Engineer: The target is a bacterial DUF302 domain-containing protein.

Target sequence: MALNLGISRTVKLDFDDAVARVKEVFKENGFGAITEMDVKKILKEKIGADFKKYTILGMCNPKIAMEAISVSDDIGLLLPCNVCVYENKNGEIVVSAINPETLLGLVDIKEMNEKASIVKEKIIKSIDNI

Starting nanobody sequence: QVQLAESGGGLVQAGGSLRLSCAASGRLSDFVGMGWFRQAPGKERDFVAGILLFIGLTYYADSVKGRFTITRDNYKNTLYLQMDSLKPEDTAVYYCKGIQNTNSRGDVLRVWGQGTLVTVSS

Predicted starting complex, target first:
């Protein structure tokens, strides 16, 4: 169940293929995966927990990131655009990306809102091409 | 549809304090984030303070950092803005804003209150 925090869908790929495909389609739309956190592996290593398949990808378009940080140094708290790939309770693979209009709409700076809308459209296009 | 209602505005002397409230007609947890904005006469509406409700991350405009504090009460479904060390340039109508994702396709609902006037006299 999604908490409705972003833009999401189920995909018809196994987990590892979904992670690889997400990286590919986002790269085609100008967003490279600059961080990757294998949450299942990290939790096993750090606290010995058995966790479900869950990966967090930090997606970045460097030019857009530079422009955003130039508006305010604290914008980096909202970066990069995180994309989660995880297995839900039904065994389905879910891809969920943060909605930049939600995050930047909290600040409501006109220039940032315009950029957020453009980024949102690219995120939707990427998710639709998985 | 959830509604937001601000209260607590008024006249205060420079250096004084004031606490604004934003009562939601529904659960605060239904919002991804909330914030305070202000509009001085003849100026555009400016961001003041915000909170990502899921994790409680707060952030502030440089002009109010250290003087204003945003908090929330999930039991009362109310967002607060504590304003300390008030200056005449803080005079404005203060608005509460909430943001929800309405579906998994990125549609966003933005909810605004009606505003509450804060006047800071010297």
């Amino acid at each position: 169940m999604a908490l409705n925090l972003g833009i999401s869908r189920t995909v018809k790929l196994d987990f590892d293929d979904a992670v690889a495909r997400v990286k590919e389609v986002f790269k085609e739309n100008g967003f490279g995966a600059i961080t990757e956190m294998d949450v299942k592996k990290i939790l096993k290593e750090k606290i010995g927990a058995d966790f479900k398949k869950y990966t967090i990808l930090g997606m970045c378009n460097p030019k857009i990131a530079m422009e955003a940080i130039s508006v305010s140094d604290d914008i980096g708290l909202l970066l990069p655009c995180n994309v989660c790939v995880y297995e839900n309770k039904n065994g389905e693979i879910v891809v969920s990306a943060i909605n930049p209009e939600t995050l930047l709409g909290l600040v409501d700076i006109k220039e940032m809102n315009e950029k957020a809308s453009i980024v949102k459209e690219k995120i939707i296009k990427s998710i639709d091409n998985i | 549809q959830v509604q937001l209602a601000e209260s607590g505005g008024g006249l205060v002397q420079a250096g004084g304090s004031l606490r604004l409230s934003c009562a939601a007609s529904g659960r605060l947890s239904d919002f991804v984030g909330m914030g305070w904005f202000r509009q001085a006469p003849g100026k555009e509406r400016d961001f003041v303070a915000g909170i990502l409700l899921f994790i409680g991350l707060t952030y502030y405009a440089d002009s109010v950092k250290g003087r204003f504090t945003i908090t929330r009460d999930n039991y009362k479904n109310t967002l607060y803005l504590q304003m300390d060390s008030l200056k005449p340039e803080d005079t404005a109508v203060y608005y509460c804003k909430g943001i929800q994702n309405t579906n998994s396709r990125g549609d966003v609902l933005r909810v605004w209150g009606q505003g509450t006037l804060v006047t800071v006299s010297s």

Analyst: All structures and effects on binding here are computed, so they are presumably reasonable guesses, but not measurements.

Engineer: With p.Gly106Asn in its CDR3, would the binder hold the target more firmly?

Analyst: No, less firmly, the prediction says. The binder's Gly106 hydrogen-bonds through its backbone to target Asn99 and Lys120. With asparagine, the binder cannot be placed reliably, so its contacts are unknown. The loop may need glycine's small size or unusual backbone freedom. The starting sequence remains the working design.

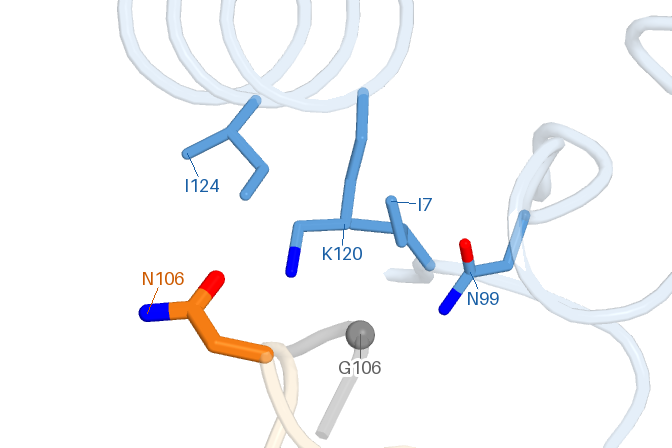
The binder's p.Gly106Asn, with the old residue in gray, the new one in orange, and target Ile7, Asn99, Lys120 and Ile124 in blue. These views use one predicted model apiece and draw its polar contacts as dashes; only those that persist from model to model count as bonds in the text.

Engineer: Briefly, what does p.Gln100Lys in CDR3 do to binding?

Analyst: It improves predicted binding. Glutamine has no consistent contact with the target, and lysine only grazes target Thr102. Elsewhere, binder Val108 comes to rest against Thr102, while binder Val32 loses contact with target Leu5. These small shifts don't clearly explain the gain. Lys100 joins the working design.

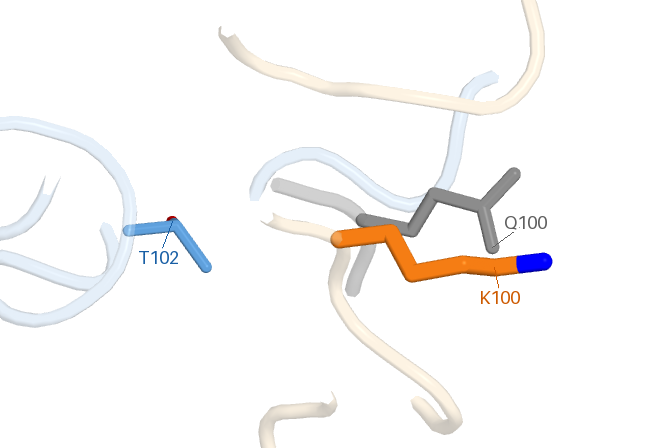
The binder's p.Gln100Lys, shown with target Thr102.

Engineer: Does p.Phe54Pro in CDR2 make the binder less effective?

Analyst: Yes, it is predicted to be less effective. Phe54 lies against target Leu3 and Leu5, a natural pairing of an aromatic ring with hydrophobic side chains. The proline version yields no trustworthy arrangement of the complex. Proline removes the aromatic ring and constrains the backbone, and either could be responsible. Phe54 stays.

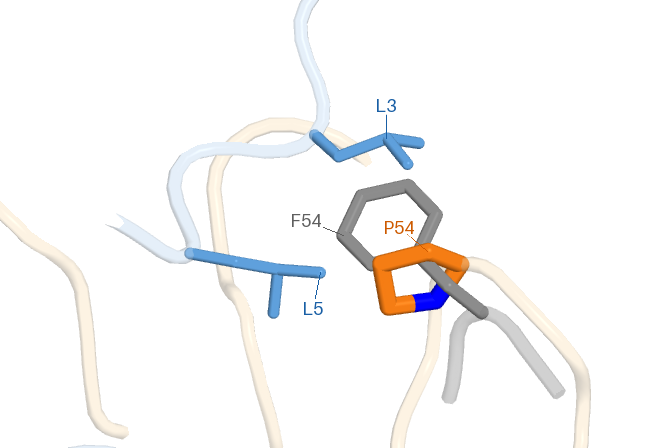
The binder's p.Phe54Pro, shown with target Leu3 and Leu5.

Engineer: Is complex formation favored or disfavored by p.Leu52Tyr, also in CDR2?

Analyst: Strongly favored, as modelled. In the working design, Leu52 contacts target Leu103. Tyrosine spans target Leu78, Leu103 and Leu106 and hydrogen-bonds to the backbone of Leu103. Binder Phe54 also trades target Leu3 for Leu103. Tyrosine probably suits this patch because its ring covers the leucines while its hydroxyl can satisfy a polar backbone group among them. Tyr52 is carried forward with Lys100.

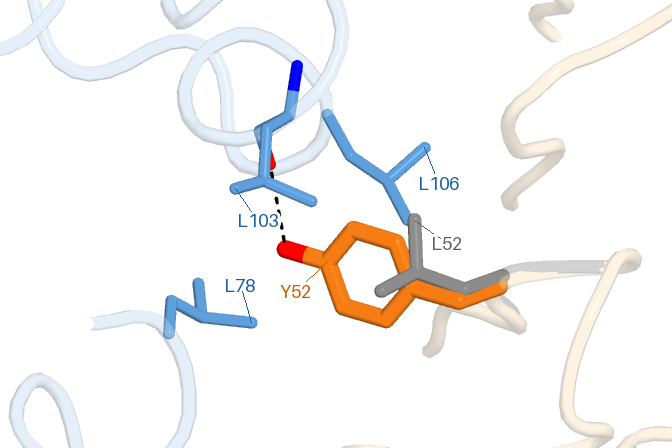
The binder's p.Leu52Tyr, shown with target Leu78, Leu103 and Leu106.

Engineer: Would p.Gly106Phe in CDR3 give the binder a firmer hold?

Analyst: No, a much weaker one is predicted. Glycine's backbone bonds to target Lys120 at this point, and the phenylalanine version has no dependable placement. A polar and an aromatic replacement both fare worse, which suggests a problem of space or backbone shape more than polarity. The working design keeps Gly106.

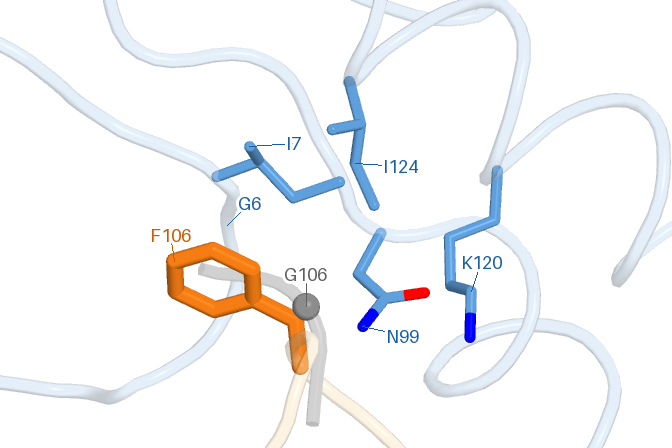
The binder's p.Gly106Phe, shown with target Gly6, Ile7, Asn99, Lys120 and Ile124.

Engineer: In short, how does p.Ser104Ala in CDR3 affect binding?

Analyst: It has essentially no predicted effect. Ser104 forms a backbone-to-backbone hydrogen bond with target Ser8, and alanine forms the same one. That bond needs no side-chain hydroxyl, which likely explains the tolerance. With nothing gained, Ser104 stays.

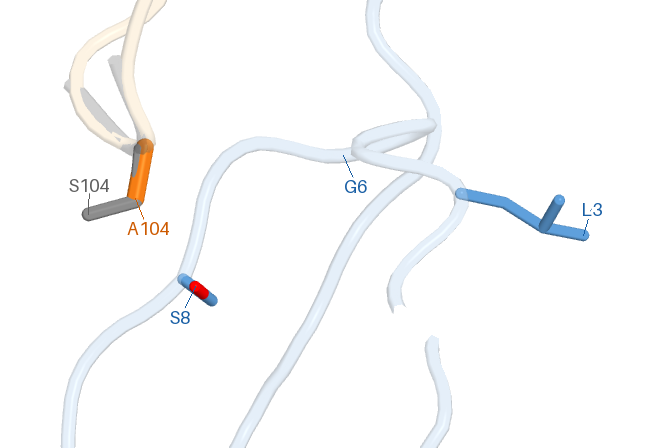
The binder's p.Ser104Ala, shown with target Leu3, Gly6 and Ser8.

Engineer: Does p.Arg110Asn in CDR3 leave the binder less effective?

Analyst: No, about equally effective in the prediction. Arg110 only brushes target Glu101 here, and asparagine finds no lasting partner. Binder Asn101 also stops packing against target Asn4. Neither loss seems to matter much, and the working design is unchanged.

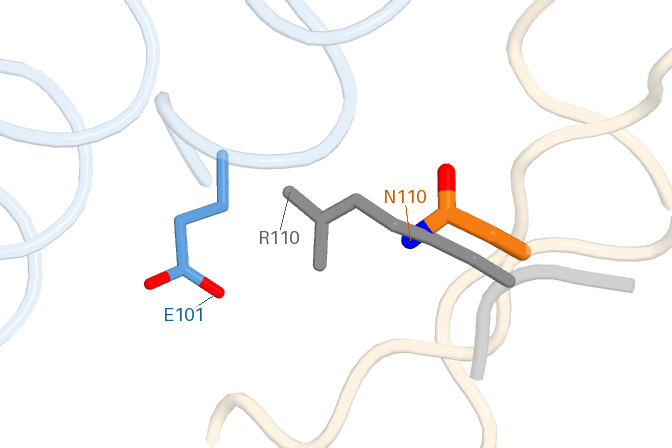
The binder's p.Arg110Asn, shown with target Glu101.

Engineer: Does p.Arg105Trp in CDR3 favor or disfavor the complex?

Analyst: It is predicted to disfavor it. Arg105 forms a salt bridge with target Asp128. Tryptophan instead leans on target Arg9, and binder Ser104 gains a backbone hydrogen bond to that same arginine. The new contacts apparently don't repay the loss of the charge pair, so Arg105 is retained.

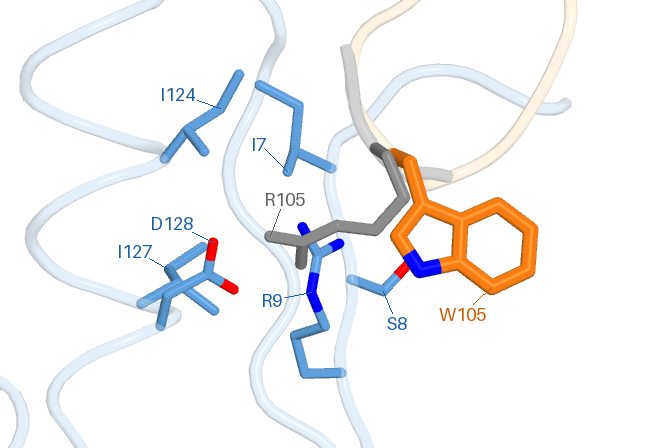
The binder's p.Arg105Trp, shown with target residues including Ser8, Arg9 and Asp128.

Engineer: If the binder carried p.Gly33Asp in CDR1, would it hold on more firmly?

Analyst: No, it is expected to hold far less firmly. Gly33 just reaches target Leu106. Aspartate presses against that leucine, as binder Phe37 and Lys97 now do too. Meanwhile binder Tyr52 loses Leu106, and the framework's Phe37 and Phe47 both lose target Val107. A charged group beside this hydrophobic target loop probably disturbs how the loop sits. Gly33 stays.

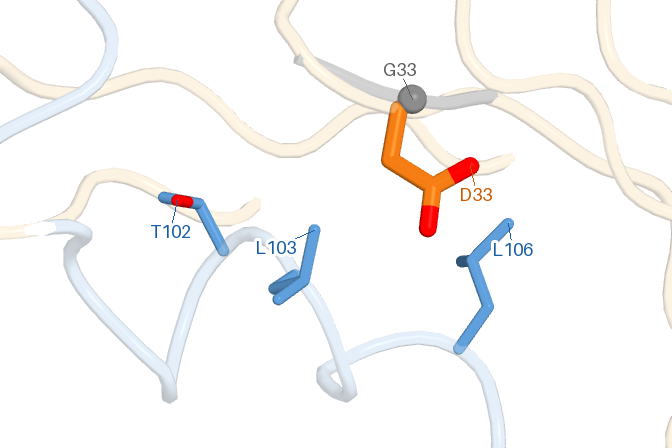
The binder's p.Gly33Asp, shown with target Thr102, Leu103 and Leu106.

Engineer: Briefly, p.Asp30Asn in CDR1 and binding?

Analyst: No appreciable effect is predicted. Asp30 makes only glancing contact with target Asn4, and asparagine makes none that persists. The position appears peripheral, with little depending on its charge. The working design keeps Asp30.

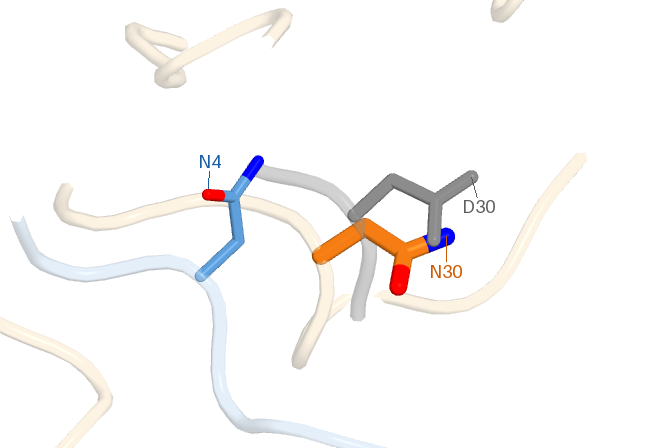
The binder's p.Asp30Asn, shown with target Asn4.

Engineer: Is the binder less effective with p.Val108Ala in CDR3?

Analyst: No, its computed binding is about the same. Val108 sits against target Glu101 and Thr102, whereas the shorter alanine hardly reaches either. That packing seems to contribute little, so a visible contact need not be an important one. Val108 is kept.

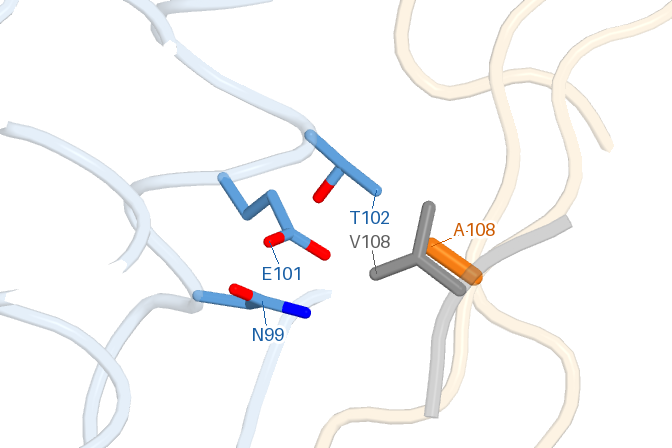
The binder's p.Val108Ala, shown with target Asn99, Glu101 and Thr102.

Engineer: Is complex formation helped or hindered by p.Arg110Leu in CDR3?

Analyst: Hindered, according to the prediction. Leucine gives up arginine's faint contact with target Glu101, but so does asparagine, at no cost. The differences lie elsewhere: binder Lys97 loses its salt bridge to target Asp108, and binder Tyr59 gains a hydrogen bond to target Ser72. A hydrophobic residue here may unsettle CDR3 indirectly, though the contacts don't establish that. Arg110 remains.

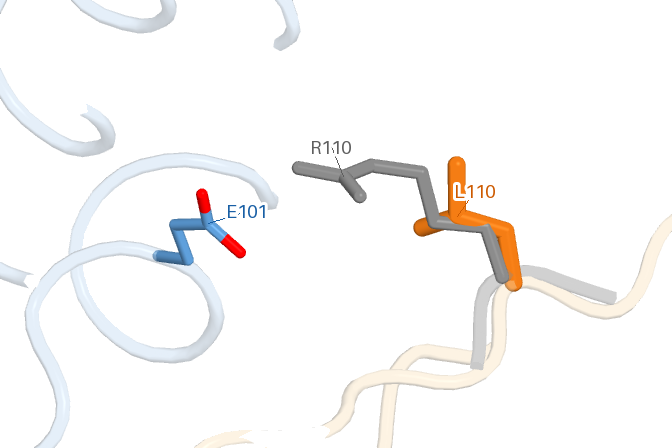
The binder's p.Arg110Leu, shown with target Glu101.

Engineer: Would the binder grip the target more firmly with p.Tyr59Ile in CDR2?

Analyst: Yes, more firmly, as modelled. Tyr59 rests on target Val107, while isoleucine has no stable contact with the target. Binder Asn101 also loses its packing against target Asn4. Since contacts are only lost, they don't account for the improvement. Ile59 enters the working design alongside Tyr52 and Lys100.

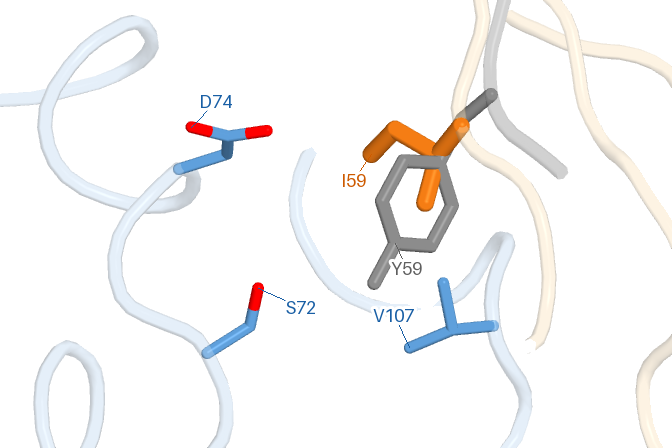
The binder's p.Tyr59Ile, shown with target Ser72, Asp74 and Val107.

Engineer: What does p.Ile99Asn in CDR3 mean for binding?

Analyst: It impairs predicted binding. The binder's Ile99 fits against target Thr102, Gly105 and Leu106. Asparagine keeps the Thr102 contact and hydrogen-bonds to the backbone of Gly105, but no longer packs against Gly105 or Leu106. Hydrophobic coverage seems worth more here than the added bond, perhaps because an amide must shed water to form it. Ile99 stays.

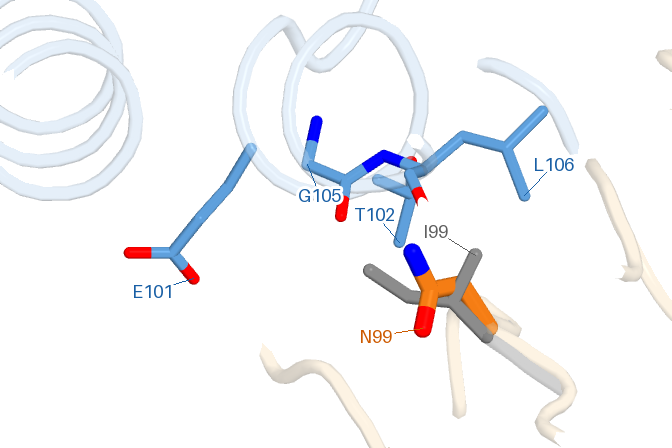
The binder's p.Ile99Asn, shown with target Glu101, Thr102, Gly105 and Leu106.

Engineer: Does p.Arg110Tyr render the binder less effective?

Analyst: Yes, less effective in the prediction. In the current working design, Arg110 forms a salt bridge with target Glu101, and tyrosine replaces it with a hydrogen bond. Binder Asn101 loses its hydrogen bond to target Thr102, while binder Gly106 gains one to target Asn99. Losing the charge pair may matter now. However, asparagine is tolerated in an earlier step and leucine is not, so bulky, less polar side chains may simply suit this part of CDR3 poorly. Arg110 is retained.

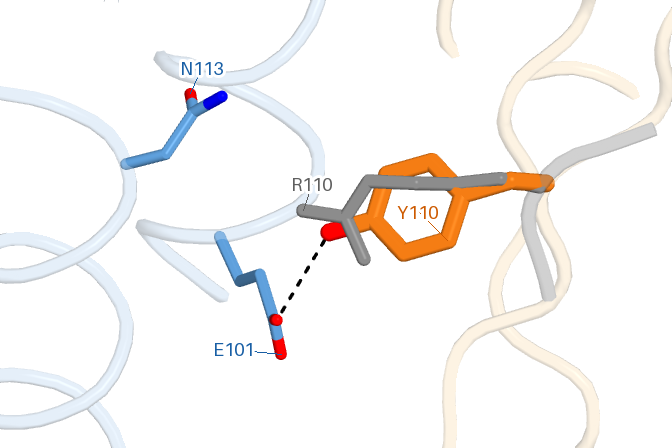
The binder's p.Arg110Tyr, shown with target Glu101 and Asn113.

Engineer: Is the complex favored or disfavored by p.Tyr52Leu, which restores the original CDR2 residue?

Analyst: Heavily disfavored, by prediction. Leucine here touches the same target residues as tyrosine, Leu78, Leu103 and Leu106, but lacks the hydrogen bond to the Leu103 backbone. Binder Phe54 loses Leu103 as well, and several CDR3 contacts shift. Together with the forward substitution, this suggests that tyrosine's value lies in its hydrogen bond and in how it positions Phe54, beyond merely reaching the leucines. Tyr52 stays.

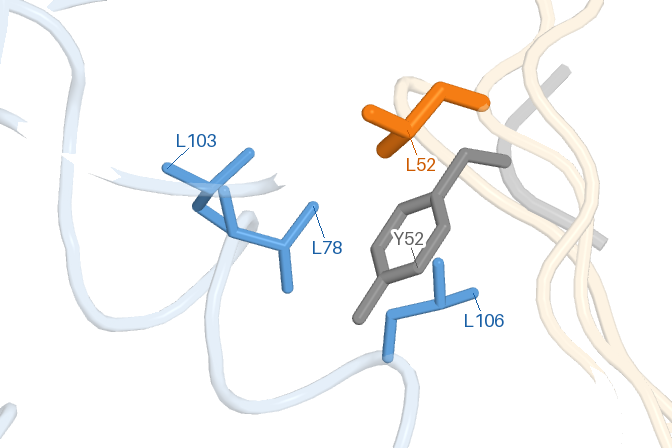
The binder's p.Tyr52Leu, shown with target Leu78, Leu103 and Leu106.

Engineer: With p.Gly35Glu in CDR1, would the hold on the target be firmer?

Analyst: No, the computed hold is far weaker. Gly35 scarcely meets target Leu106, whereas glutamate lies against it. Binder Phe37 loses target Val107, and binder Lys97 loses both its hydrogen bond to the target's Gly105 backbone and its salt bridge to Asp108. As at binder position 33, an acidic side chain probably intrudes where the target loop settles, and it may also draw Lys97 away. Gly35 is kept.

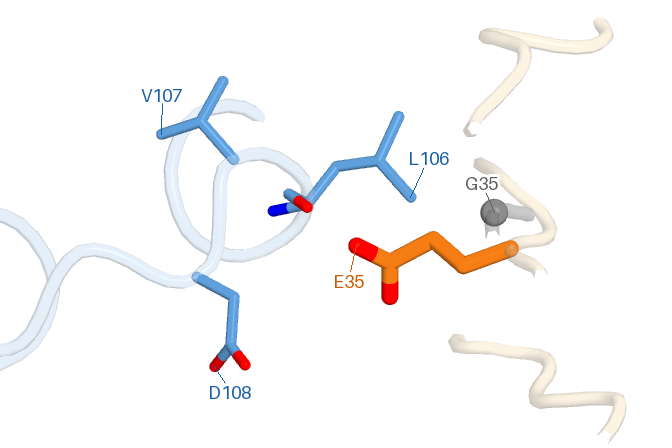
The binder's p.Gly35Glu, shown with target Leu106, Val107 and Asp108.

Engineer: Briefly, how does binding respond to p.Lys97Tyr in CDR3?

Analyst: It is predicted to stay about the same. Tyrosine preserves lysine's hydrogen bond to the backbone of target Gly105, gives up the salt bridge to target Asp108, and adds packing against target Leu106. The new packing may offset the lost charge pair, or that pair may contribute little. Lys97 remains in the working design.

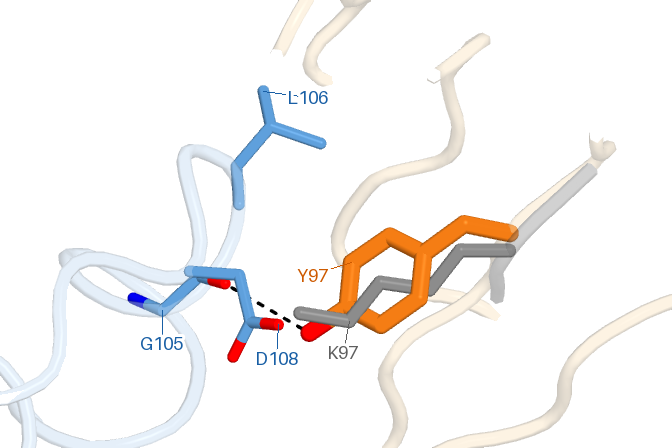
The binder's p.Lys97Tyr, shown with target Gly105, Leu106 and Asp108.

Engineer: Which design comes out best overall?

Analyst: The one carrying p.Leu52Tyr + p.Tyr59Ile + p.Gln100Lys. Its predicted binding is far better than the starting nanobody's, and its interface is modelled with confidence.

Final sequence: QVQLAESGGGLVQAGGSLRLSCAASGRLSDFVGMGWFRQAPGKERDFVAGIYLFIGLTIYADSVKGRFTITRDNYKNTLYLQMDSLKPEDTAVYYCKGIKNTNSRGDVLRVWGQGTLVTVSS

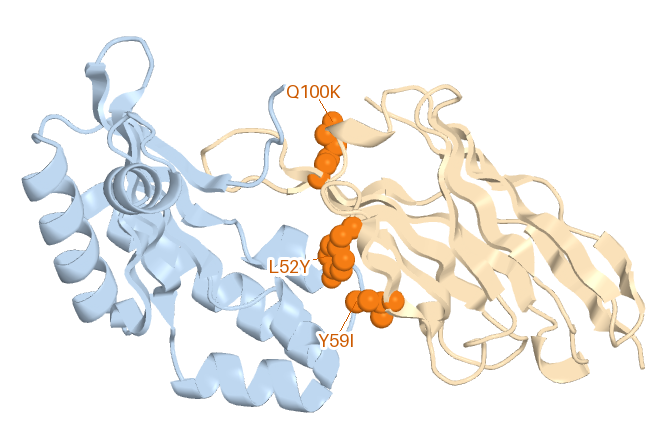
The whole final complex, with the target in pale blue, the binder in pale orange, and the side chains that differ from the start as orange spheres.

Engineer: What does this target want from a binder?

Analyst: The predictions favor hydrophobic coverage of target Leu78, Leu103, Leu106 and Val107, with hydrogen bonds to the nearby backbone. The clearest preference is for tyrosine at binder position 52, which supplies both. Around it, they favor the binder's aromatic Phe54 and hydrophobic Ile99. Binder Leu57, Phe37 and Phe47 complete that surface, though no step varies them.

Along the binder's CDR3, the favored contacts are more polar. Arg105 pairs with target Asp128, and Arg110 with target Glu101. Binder Asn101, also untested, hydrogen-bonds to target Asn4, Leu5, Asn99 and Thr102. Binder position 104 accepts serine or alanine, and position 97 lysine or tyrosine, each keeping its bond to the target backbone. Positions 30 and 108 tolerate the modest changes tried. Ile59 and Lys100 are favored for reasons the contacts leave open.

The predictions argue against proline at binder position 54, asparagine at 99, tryptophan at 105, and leucine or tyrosine at 110. Above all, they favor keeping Tyr52 and the binder's glycines at 33, 35 and 106: acidic side chains at 33 or 35 appear to disrupt the fit around target Leu106, and both larger residues tried at binder position 106 weaken predicted binding.